# Tuning an antibody against a phage head-tail connector protein

The target, a phage head-tail connector protein from Tissierellia (possibly one domain of it): MLELLKGLLNITDTSKDTVLNHHLSKAKKSIQSYLCWSDEEFALNEAKFQTQIVDLAVYYYQNRNNAGVIQQSQGSRSQTFERGIPKEIIQSLPMPRVQIIG

The starting antibody Fv: VH: EVQLLESGGGLVRPGGSLRLSCAASEFKISKAYMVWVRQAPGKGLEWVSAIDGESGGTYYADSVKSRFTISRDNSKNTLYLQMNSLRAEDTAVYYCARTGPYDVSSIGLWGRGTLVTVSS VL: QSVLTQPPSVSAAPGQKVAVSCSGSSSNIGRFGVSWYQQLPGTAPKLLIYDDDERSSGIPDRFSGSKSGTSATLGITGLQTGDEADYYCGTLDDDLDHIVFGGGTRLTVL

A model of the two together, with the target as the first chain:
Amino acid sequence: MLELLKGLLNITDTSKDTVLNHHLSKAKKSIQSYLCWSDEEFALNEAKFQTQIVDLAVYYYQNRNNAGVIQQSQGSRSQTFERGIPKEIIQSLPMPRVQIIG
Amino acid sequence: EVQLLESGGGLVRPGGSLRLSCAASEFKISKAYMVWVRQAPGKGLEWVSAIDGESGGTYYADSVKSRFTISRDNSKNTLYLQMNSLRAEDTAVYYCARTGPYDVSSIGLWGRGTLVTVSS
Amino acid sequence: QSVLTQPPSVSAAPGQKVAVSCSGSSSNIGRFGVSWYQQLPGTAPKLLIYDDDERSSGIPDRFSGSKSGTSATLGITGLQTGDEADYYCGTLDDDLDHIVFGGGTRLTVL
Repeated sequence: MLELLKGLLNITDTSKDTVLNHHLSKAKKSIQSYLCWSDEEFALNEAKFQTQIVDLAVYYYQNRNNAGVIQQSQGSRSQTFERGIPKEIIQSLPMPRVQIIG
Repeated sequence: EVQLLESGGGLVRPGGSLRLSCAASEFKISKAYMVWVRQAPGKGLEWVSAIDGESGGTYYADSVKSRFTISRDNSKNTLYLQMNSLRAEDTAVYYCARTGPYDVSSIGLWGRGTLVTVSS
Repeated sequence: QSVLTQPPSVSAAPGQKVAVSCSGSSSNIGRFGVSWYQQLPGTAPKLLIYDDDERSSGIPDRFSGSKSGTSATLGITGLQTGDEADYYCGTLDDDLDHIVFGGGTRLTVL
């Protein structure tokens, strides 16, 4: 996943590898939480969500300098999130184990 | 049980070398982000080096670059730290550790540490 | 010397509460989640808190974390003599691209 993330961000050296891996880990946790899967179930199926994980990590990385702004509504960005995940990414995920309508 | 056990510490003269080993039980180092953290006597924690288990990427603190080499042997499930050109300021307890399970910036599993003393 | 700044010591009586502070910058605490570690005398550190305020598995709820701007705080309530330890904050630093730690705070329970 790290090499895919670096490719999407056009990063060719190793100077941000730890920061990028951090955002990958956050993306995995966010998707797992949205799906309401256990740690064990998600770990066994993590590879199925590679595209979604990497895309979410791109979003987190590109917005890392806006930590205070992330807590506020963004008028010029995608305003549709579900549990902190852009709607575009959610639309490519299976339904959560517990259906949440709202 | 899931654990880490360091070995290879000891007394060495300035300019000498040591290789630390860290045996992992009940998880695969090849799937983990592994770190070395050191603590000089009476002092705080200092990040030293890391290896990404999946990519094999290696990373070093500026204070140890070119002198220390992190490596692993996946068939033995063992992490290593080769320390060359040792200095008095390298005297510390060296901890082998694994980040996570929550993220790569939190260290959830620590070994017991091994003491390295650099003294004439 | 340490990238993150902590007071050298704090103390309180059994049953009381205490706060341990950790001061950093916009390149670390202001950007990434803070972790807290307990180091009992003669032992390795143990993860208490990650991501500012999440407890690690098995950590009782009398341990709590919070963050405001570039500062973080570990709160401990219902102090016990077994809580005497060194406490370290840690986080990722965007400029260094690795984990950085505070200098540690010695908690004495009197």

The site centers on a helical stretch of the target from D17 to K29, flanked by loop residues T14 to K16, R64 and N65. Antibody residues always carry VH or VL here, so bare residue names belong to the target. Numbering runs sequentially along each chain, not by an antibody scheme.

Every structure and binding outcome below is computed, with nothing measured. Each mutant is built on the current lead, initially the starting Fv, and compared with it.

## Mutant 1

VL F32R replaces a CDR-L1 ring resting on V19 and H22. VL D94Y replaces a CDR-L3 carboxylate that forms salt bridges with K16 and R64.

The mutant ranks far lower and has no reliable pose. Losing aromatic packing or charge pairing could each explain this.

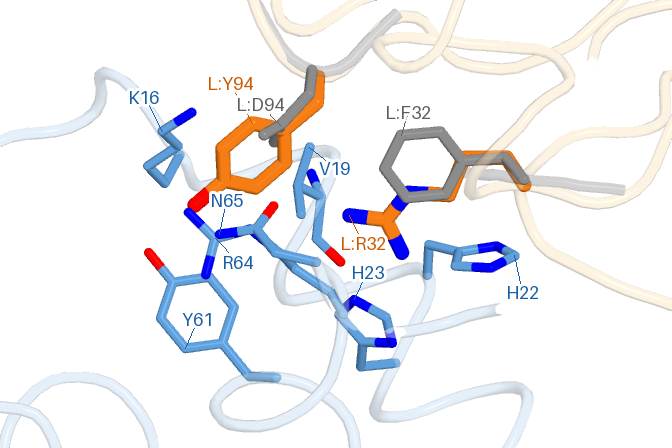
VL D94Y and VL F32R overlaid on the earlier pose near K16, V19, H22 and R64, with old side chains gray, new ones orange and target residues blue. Here and below, any dashes link polar atoms that lie close in one sampled model; the text follows the consensus of the predictions, so the two can differ.

## Mutant 2

VH V104N changes a CDR-H3 valine lying against N21 and H22, while VL L92S changes a CDR-L3 leucine that also meets H22.

Predicted binding is much weaker, and the model cannot place the antibody with confidence. Polar side chains probably make poor substitutes for the nonpolar cover around H22.

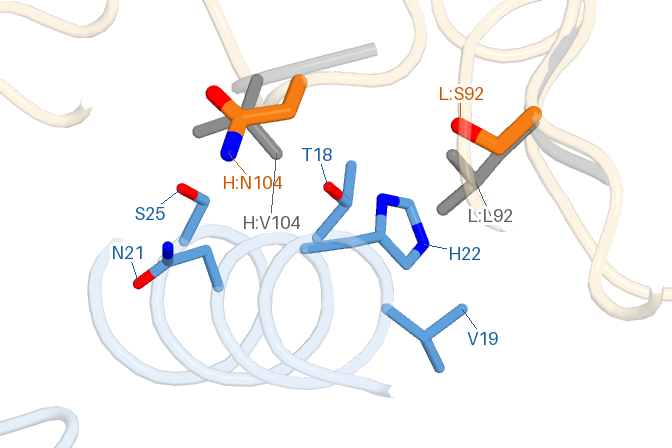
VH V104N and VL L92S overlaid on the earlier pose near N21 and H22.

## Mutant 3

VH S106T alters a CDR-H3 residue with no lasting target contact. VL F32Y adds a hydroxyl to the ring on V19 and H22.

This pair is superior by the score and becomes the current lead. The tyrosine keeps the packing and VH T106 stays off the target, while VH V104 gains a backbone hydrogen bond to S25 and VH S105 bonds to H22. CDR-H3 may be better seated, though neither swap can take sole credit.

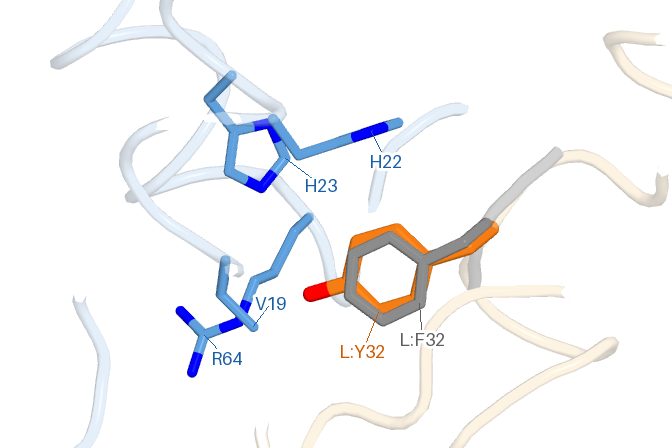
VL F32Y beside V19, H22 and H23.

## Mutant 4

VH I29V and VH S55D change positions without regular target contact. VH D103N neutralizes a CDR-H3 residue that packs against H22 and K26 and pairs with the lysine's charge.

The mutant ranks about level, so the current lead stays. VH N103 keeps only H22, and VL D51 also loses its salt bridge to K26. VH D55 grazes L2, and a new salt bridge from VH E54 to K28 may offset the losses.

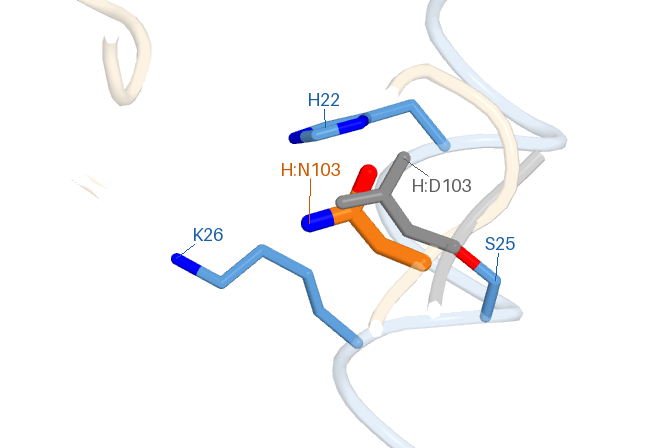
VH D103N near H22 and K26.

## Mutant 5

VH Y59R replaces a CDR-H2 tyrosine that packs on D17 and hydrogen-bonds to it. VL D93N changes a residue that only brushes V19.

The swaps are predicted to weaken binding greatly. The pose shifts, and VH R59 skims T14, S15 and T18 without pairing with D17. A positive charge does not appear to replace the ring here, although the VL swap may share the blame.

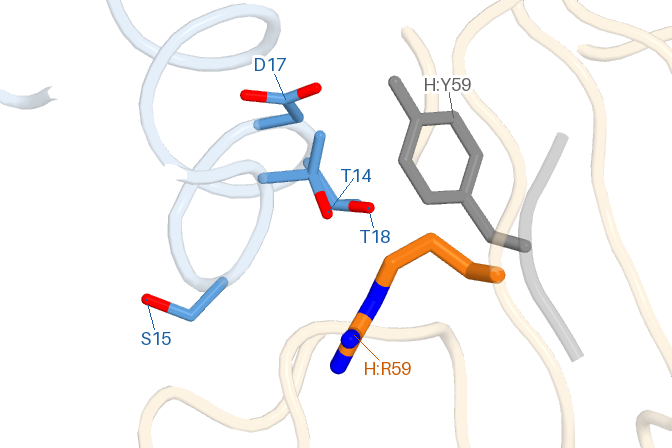
VH Y59R near T14, S15, D17 and T18.

## Mutant 6

VH D52T changes a hydrogen-bond partner of N21, and VL L92I reshapes the leucine on V19 and H22. VL D97G removes a CDR-L3 side chain that nestles against S15, K16 and T18 and bonds to the backbone of D17, T18 and V19.

The result is far inferior by the score, with no dependable pose. Aspartate is well suited to capping exposed backbone NH groups at the start of a helix, so its loss is the main suspect.

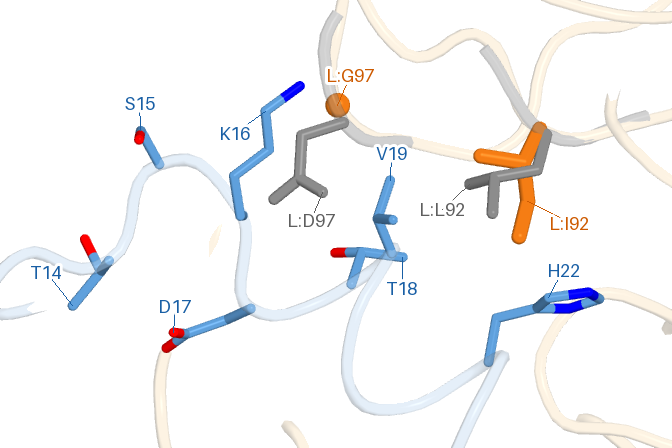
VL D97G and VL L92I overlaid on the earlier pose near D17, T18, V19 and H22.

## Mutant 7

VH D52S shortens the partner of N21, VH Y59K replaces the ring on D17, and VL D97Y puts a ring at the start of the target helix.

This mutant is predicted to bind far worse, and its placement is uncertain. Tyrosine is probably too bulky to cap the helix, but the other swaps confound that reading.

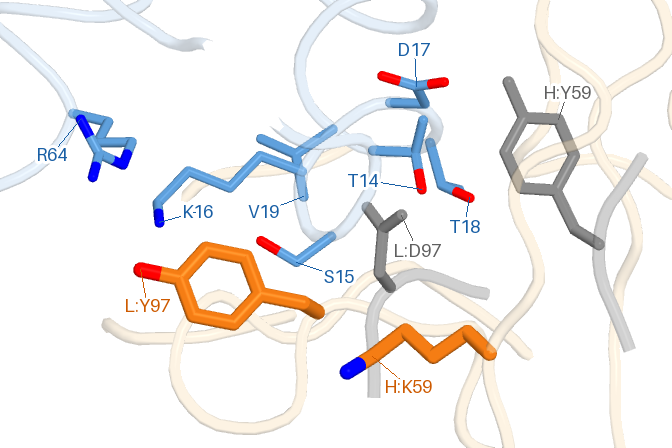
VL D97Y and VH Y59K near K16, D17, T18 and V19.

## Mutant 8

VH D103N again neutralizes the partner of K26. VL R31M replaces a CDR-L1 arginine that hydrogen-bonds to N65 but sits close to the like-charged R64.

The mutant ranks higher, and both swaps join the current lead. VL M31 packs against R64 and N65, while VH N103 only grazes H22 and the salt bridges to K26 disappear. Relief of repulsion near R64 is a plausible reason, though the methionine is never tested alone.

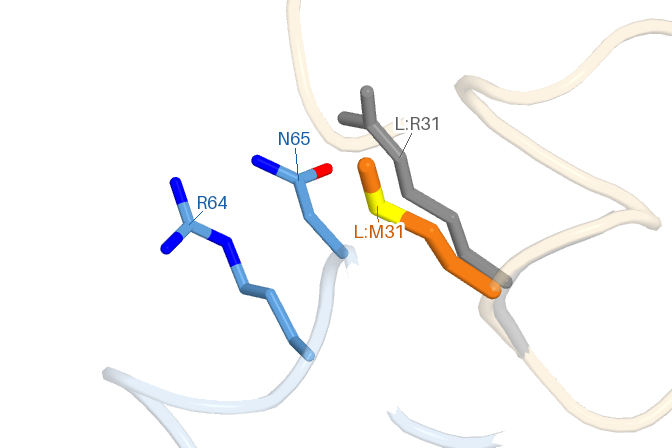
VL R31M beside R64 and N65.

## Mutant 9

VL D94S removes the charge that pairs with K16 and R64, and VL D97Y replaces the aspartate bonded to the backbone of D17 to V19.

Predicted binding weakens sharply, leaving no trustworthy pose. CDR-L3 has probably lost two polar anchors at once.

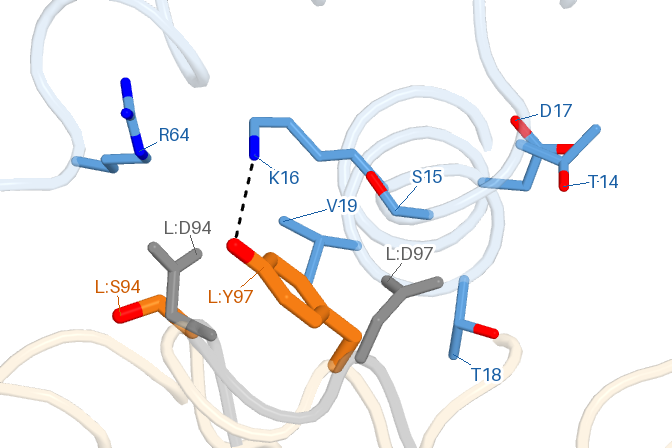
VL D97Y and VL D94S near K16, T18, V19 and R64.

## Mutant 10

VH D52I makes the partner of N21 nonpolar. VH S105A takes the hydroxyl from a residue now in only light contact with H22.

The score is essentially unchanged, and neither swap is kept. VH I52 merely brushes N21, VH A105 still brushes H22, and VH P101 gains a backbone hydrogen bond to K29. The bond to N21 seems dispensable.

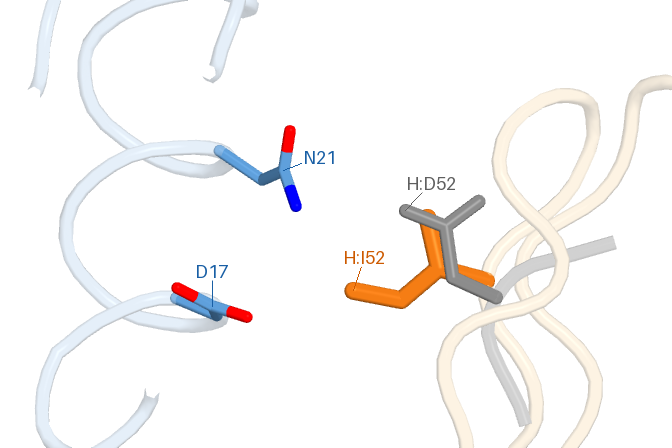
VH D52I near D17 and N21.

## Mutant 11

VL D93M changes the residue grazing V19, and VL D97I replaces the aspartate at the start of the helix.

The pair ranks far lower, with no well-defined pose. Isoleucine's side chain cannot accept hydrogen bonds, which fits the idea that this spot needs a polar cap.

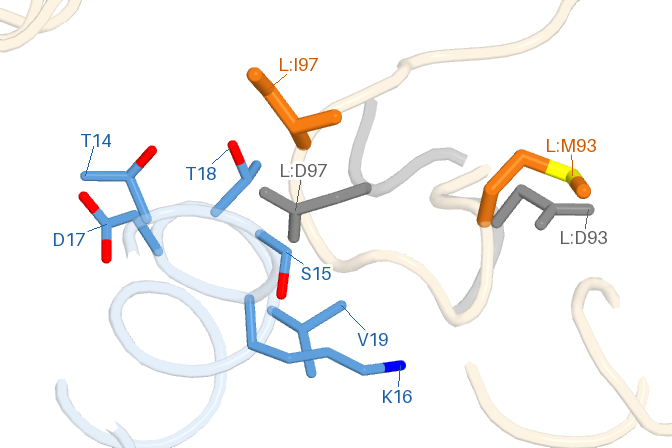
VL D97I and VL D93M overlaid on the earlier pose near D17, T18 and V19.

## Mutant 12

VH D52E lengthens the carboxylate bonded to N21. VL L92G deletes the side chain covering V19 and H22.

The mutant is predicted to bind much worse and finds no convincing pose. Glycine probably leaves a cavity, and the longer acid may also fit badly.

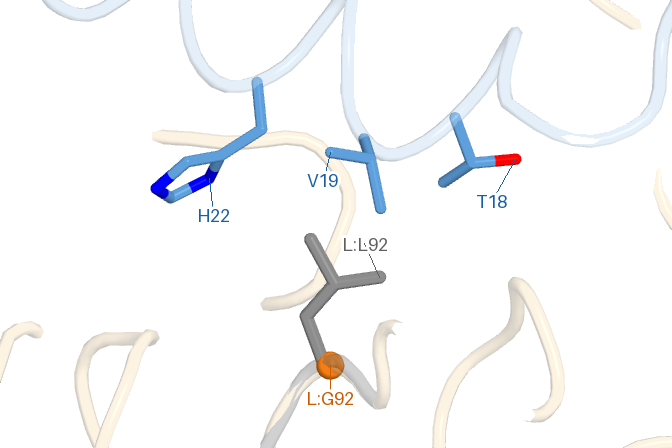
VL L92G overlaid on the earlier pose near V19 and H22.

## Mutant 13

VH D52Y enlarges the partner of N21, while VH V104G removes the valine packed on N21 and H22.

This design is inferior by the score. VH Y52 packs on T18 and N21 and bonds to T18, as VH Y33 moves its hydrogen bond from T18 to N21. VH G104 only skims the helix, and the new ring contacts may not repay the lost valine packing.

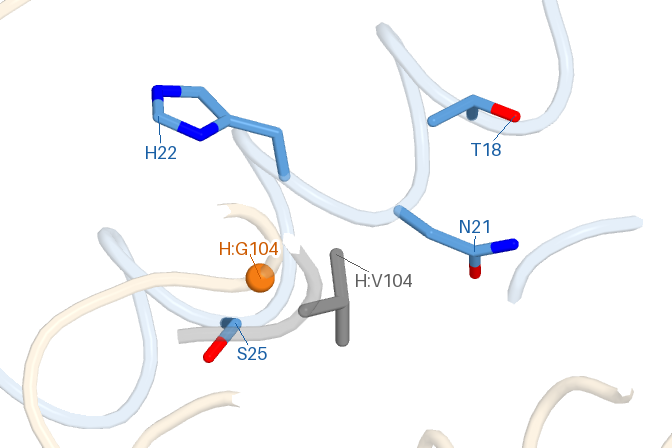
VH V104G near N21, H22 and S25.

## Mutant 14

VH D52E and VL D93E each lengthen an aspartate, one bonded to N21 and the other brushing V19.

The swaps are predicted to weaken binding severely. The antibody shifts, with VH E52 bonding to N63 and VL E93 making no lasting contact. Both mutants carrying VH E52 fare poorly, hinting that a longer acid fits badly there.

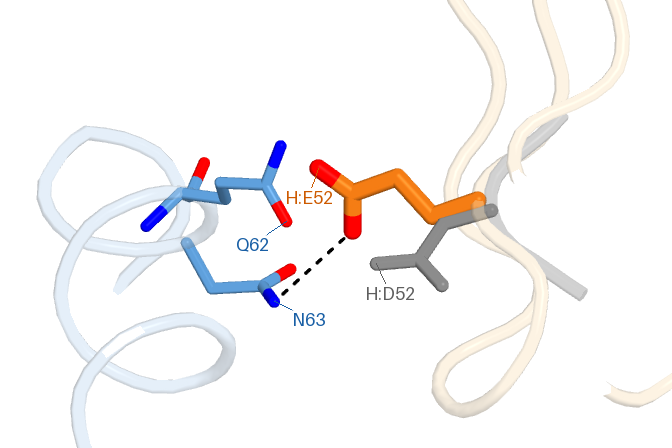
VH D52E near Q62 and N63, with the old binder overlaid on the new pose.

## Mutant 15

VH D52N neutralizes the partner of N21, and VH S55D adds a charge at a CDR-H2 position that is off the target. VL D97N turns the helix-capping carboxylate into an amide.

The mutant is predicted to bind better, and all three swaps enter the current lead. VL N97 keeps its packing and bonds to the backbone of S15, T18 and V19. VH N52 and VH D55 lightly touch N21 and L2, and VH E54 pairs with K28, despite lying near E46. Asparagine probably preserves the cap because it has aspartate's shape and can both donate and accept hydrogen bonds. The gain cannot be assigned to one swap.

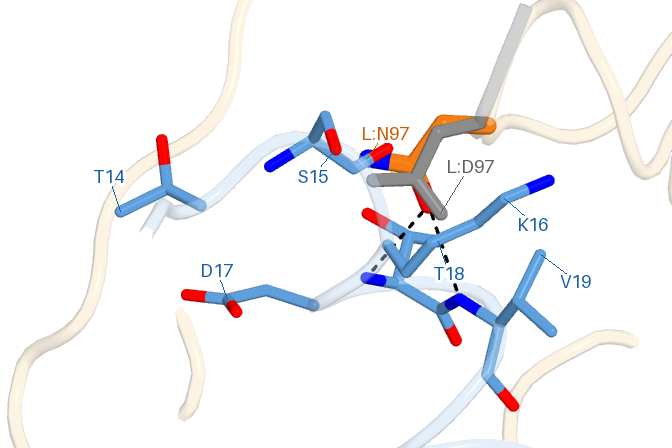
VL D97N beside S15, K16, T18 and V19.

## Mutant 16

VH N52D and VH N103D restore two original aspartates, where the asparagines graze N21 and pack on H22 and K26, respectively.

The mutant ranks lower. VH D52 bonds to N21 and VH D103 to H22, but the salt bridge to K28 and the backbone bond from VH V104 to S25 are lost. Burying charges may cost more than the new hydrogen bonds return.

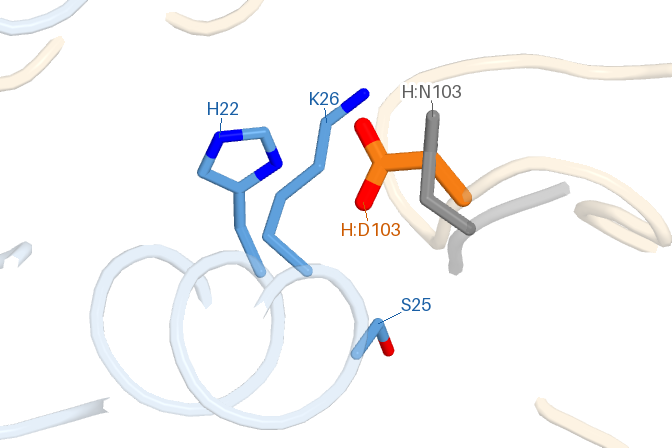
VH N103D near H22, S25 and K26.

## Mutant 17

VH S105R enlarges a serine that touches H22 and bonds to it. VL Y32A removes a ring that now packs on H22 and H23 and bonds to H23.

The result is far inferior by the score, and no pose is reliable. Crowding on one side of H22, a gap on the other, or both could be responsible.

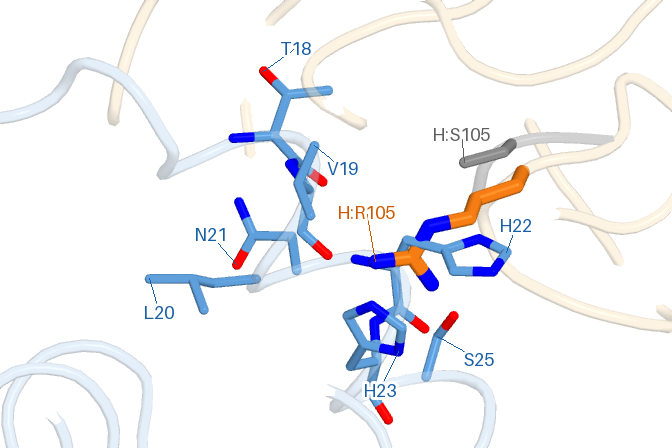
VH S105R overlaid on the earlier pose near N21, H22 and S25.

## Mutant 18

VH Y59G removes the ring on D17, and VH S105G removes the side chain bonded to H22.

Predicted binding is weaker. VH G59 leaves the target, VH G105 only brushes H22, and the K28 salt bridge goes. New contacts from VH Y33 to T18 and VL Y32 to V19 apparently fail to compensate.

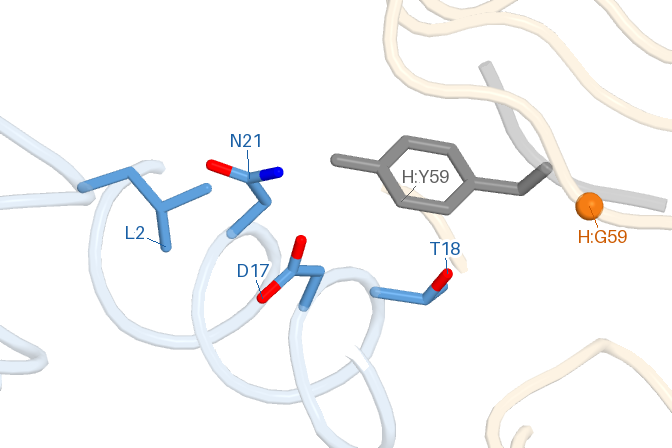
VH Y59G near D17 and T18.

## The final design

Mutant 15 is the best overall, with a confidently modelled interface and far better predicted binding than the start. It carries VH D52N, S55D, D103N and S106T, and VL R31M, F32Y and D97N.

Its sequence: VH: EVQLLESGGGLVRPGGSLRLSCAASEFKISKAYMVWVRQAPGKGLEWVSAINGEDGGTYYADSVKSRFTISRDNSKNTLYLQMNSLRAEDTAVYYCARTGPYNVSTIGLWGRGTLVTVSS VL: QSVLTQPPSVSAAPGQKVAVSCSGSSSNIGMYGVSWYQQLPGTAPKLLIYDDDERSSGIPDRFSGSKSGTSATLGITGLQTGDEADYYCGTLDDDLNHIVFGGGTRLTVL

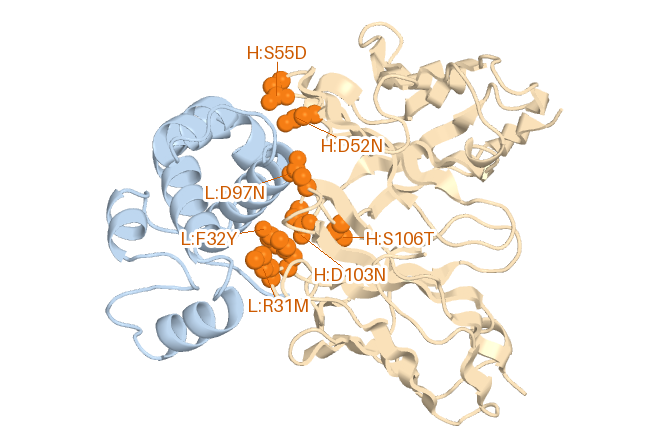
The whole final complex, with the target pale blue, the binder pale orange and side chains that differ from the start as orange spheres.

## What this target wants

Because the swaps come in groups, each position's role is an inference. At the start of the helix, the predictions favor a compact hydrogen-bonding residue at VL 97, either asparagine or aspartate. Beside it, they favor acidic VL D94 for K16 and R64, and neutral methionine over arginine at VL 31.

Around H22, they favor close packing from an aromatic ring at VL 32, leucine at VL 92 and valine at VH 104, with a small residue at VH 105. Tyrosine at VH 59 covers D17, and asparagines at VH 52 and VH 103 are preferred, as a pair, to aspartates. VH E54 and VL D51 supply salt bridges to K28 and K26 in the final model.

The predictions disfavor glycine or bulky residues at VL 97, stripping away the packing around H22, positive charges at VL 32 or VH 59, and glutamate at VH 52.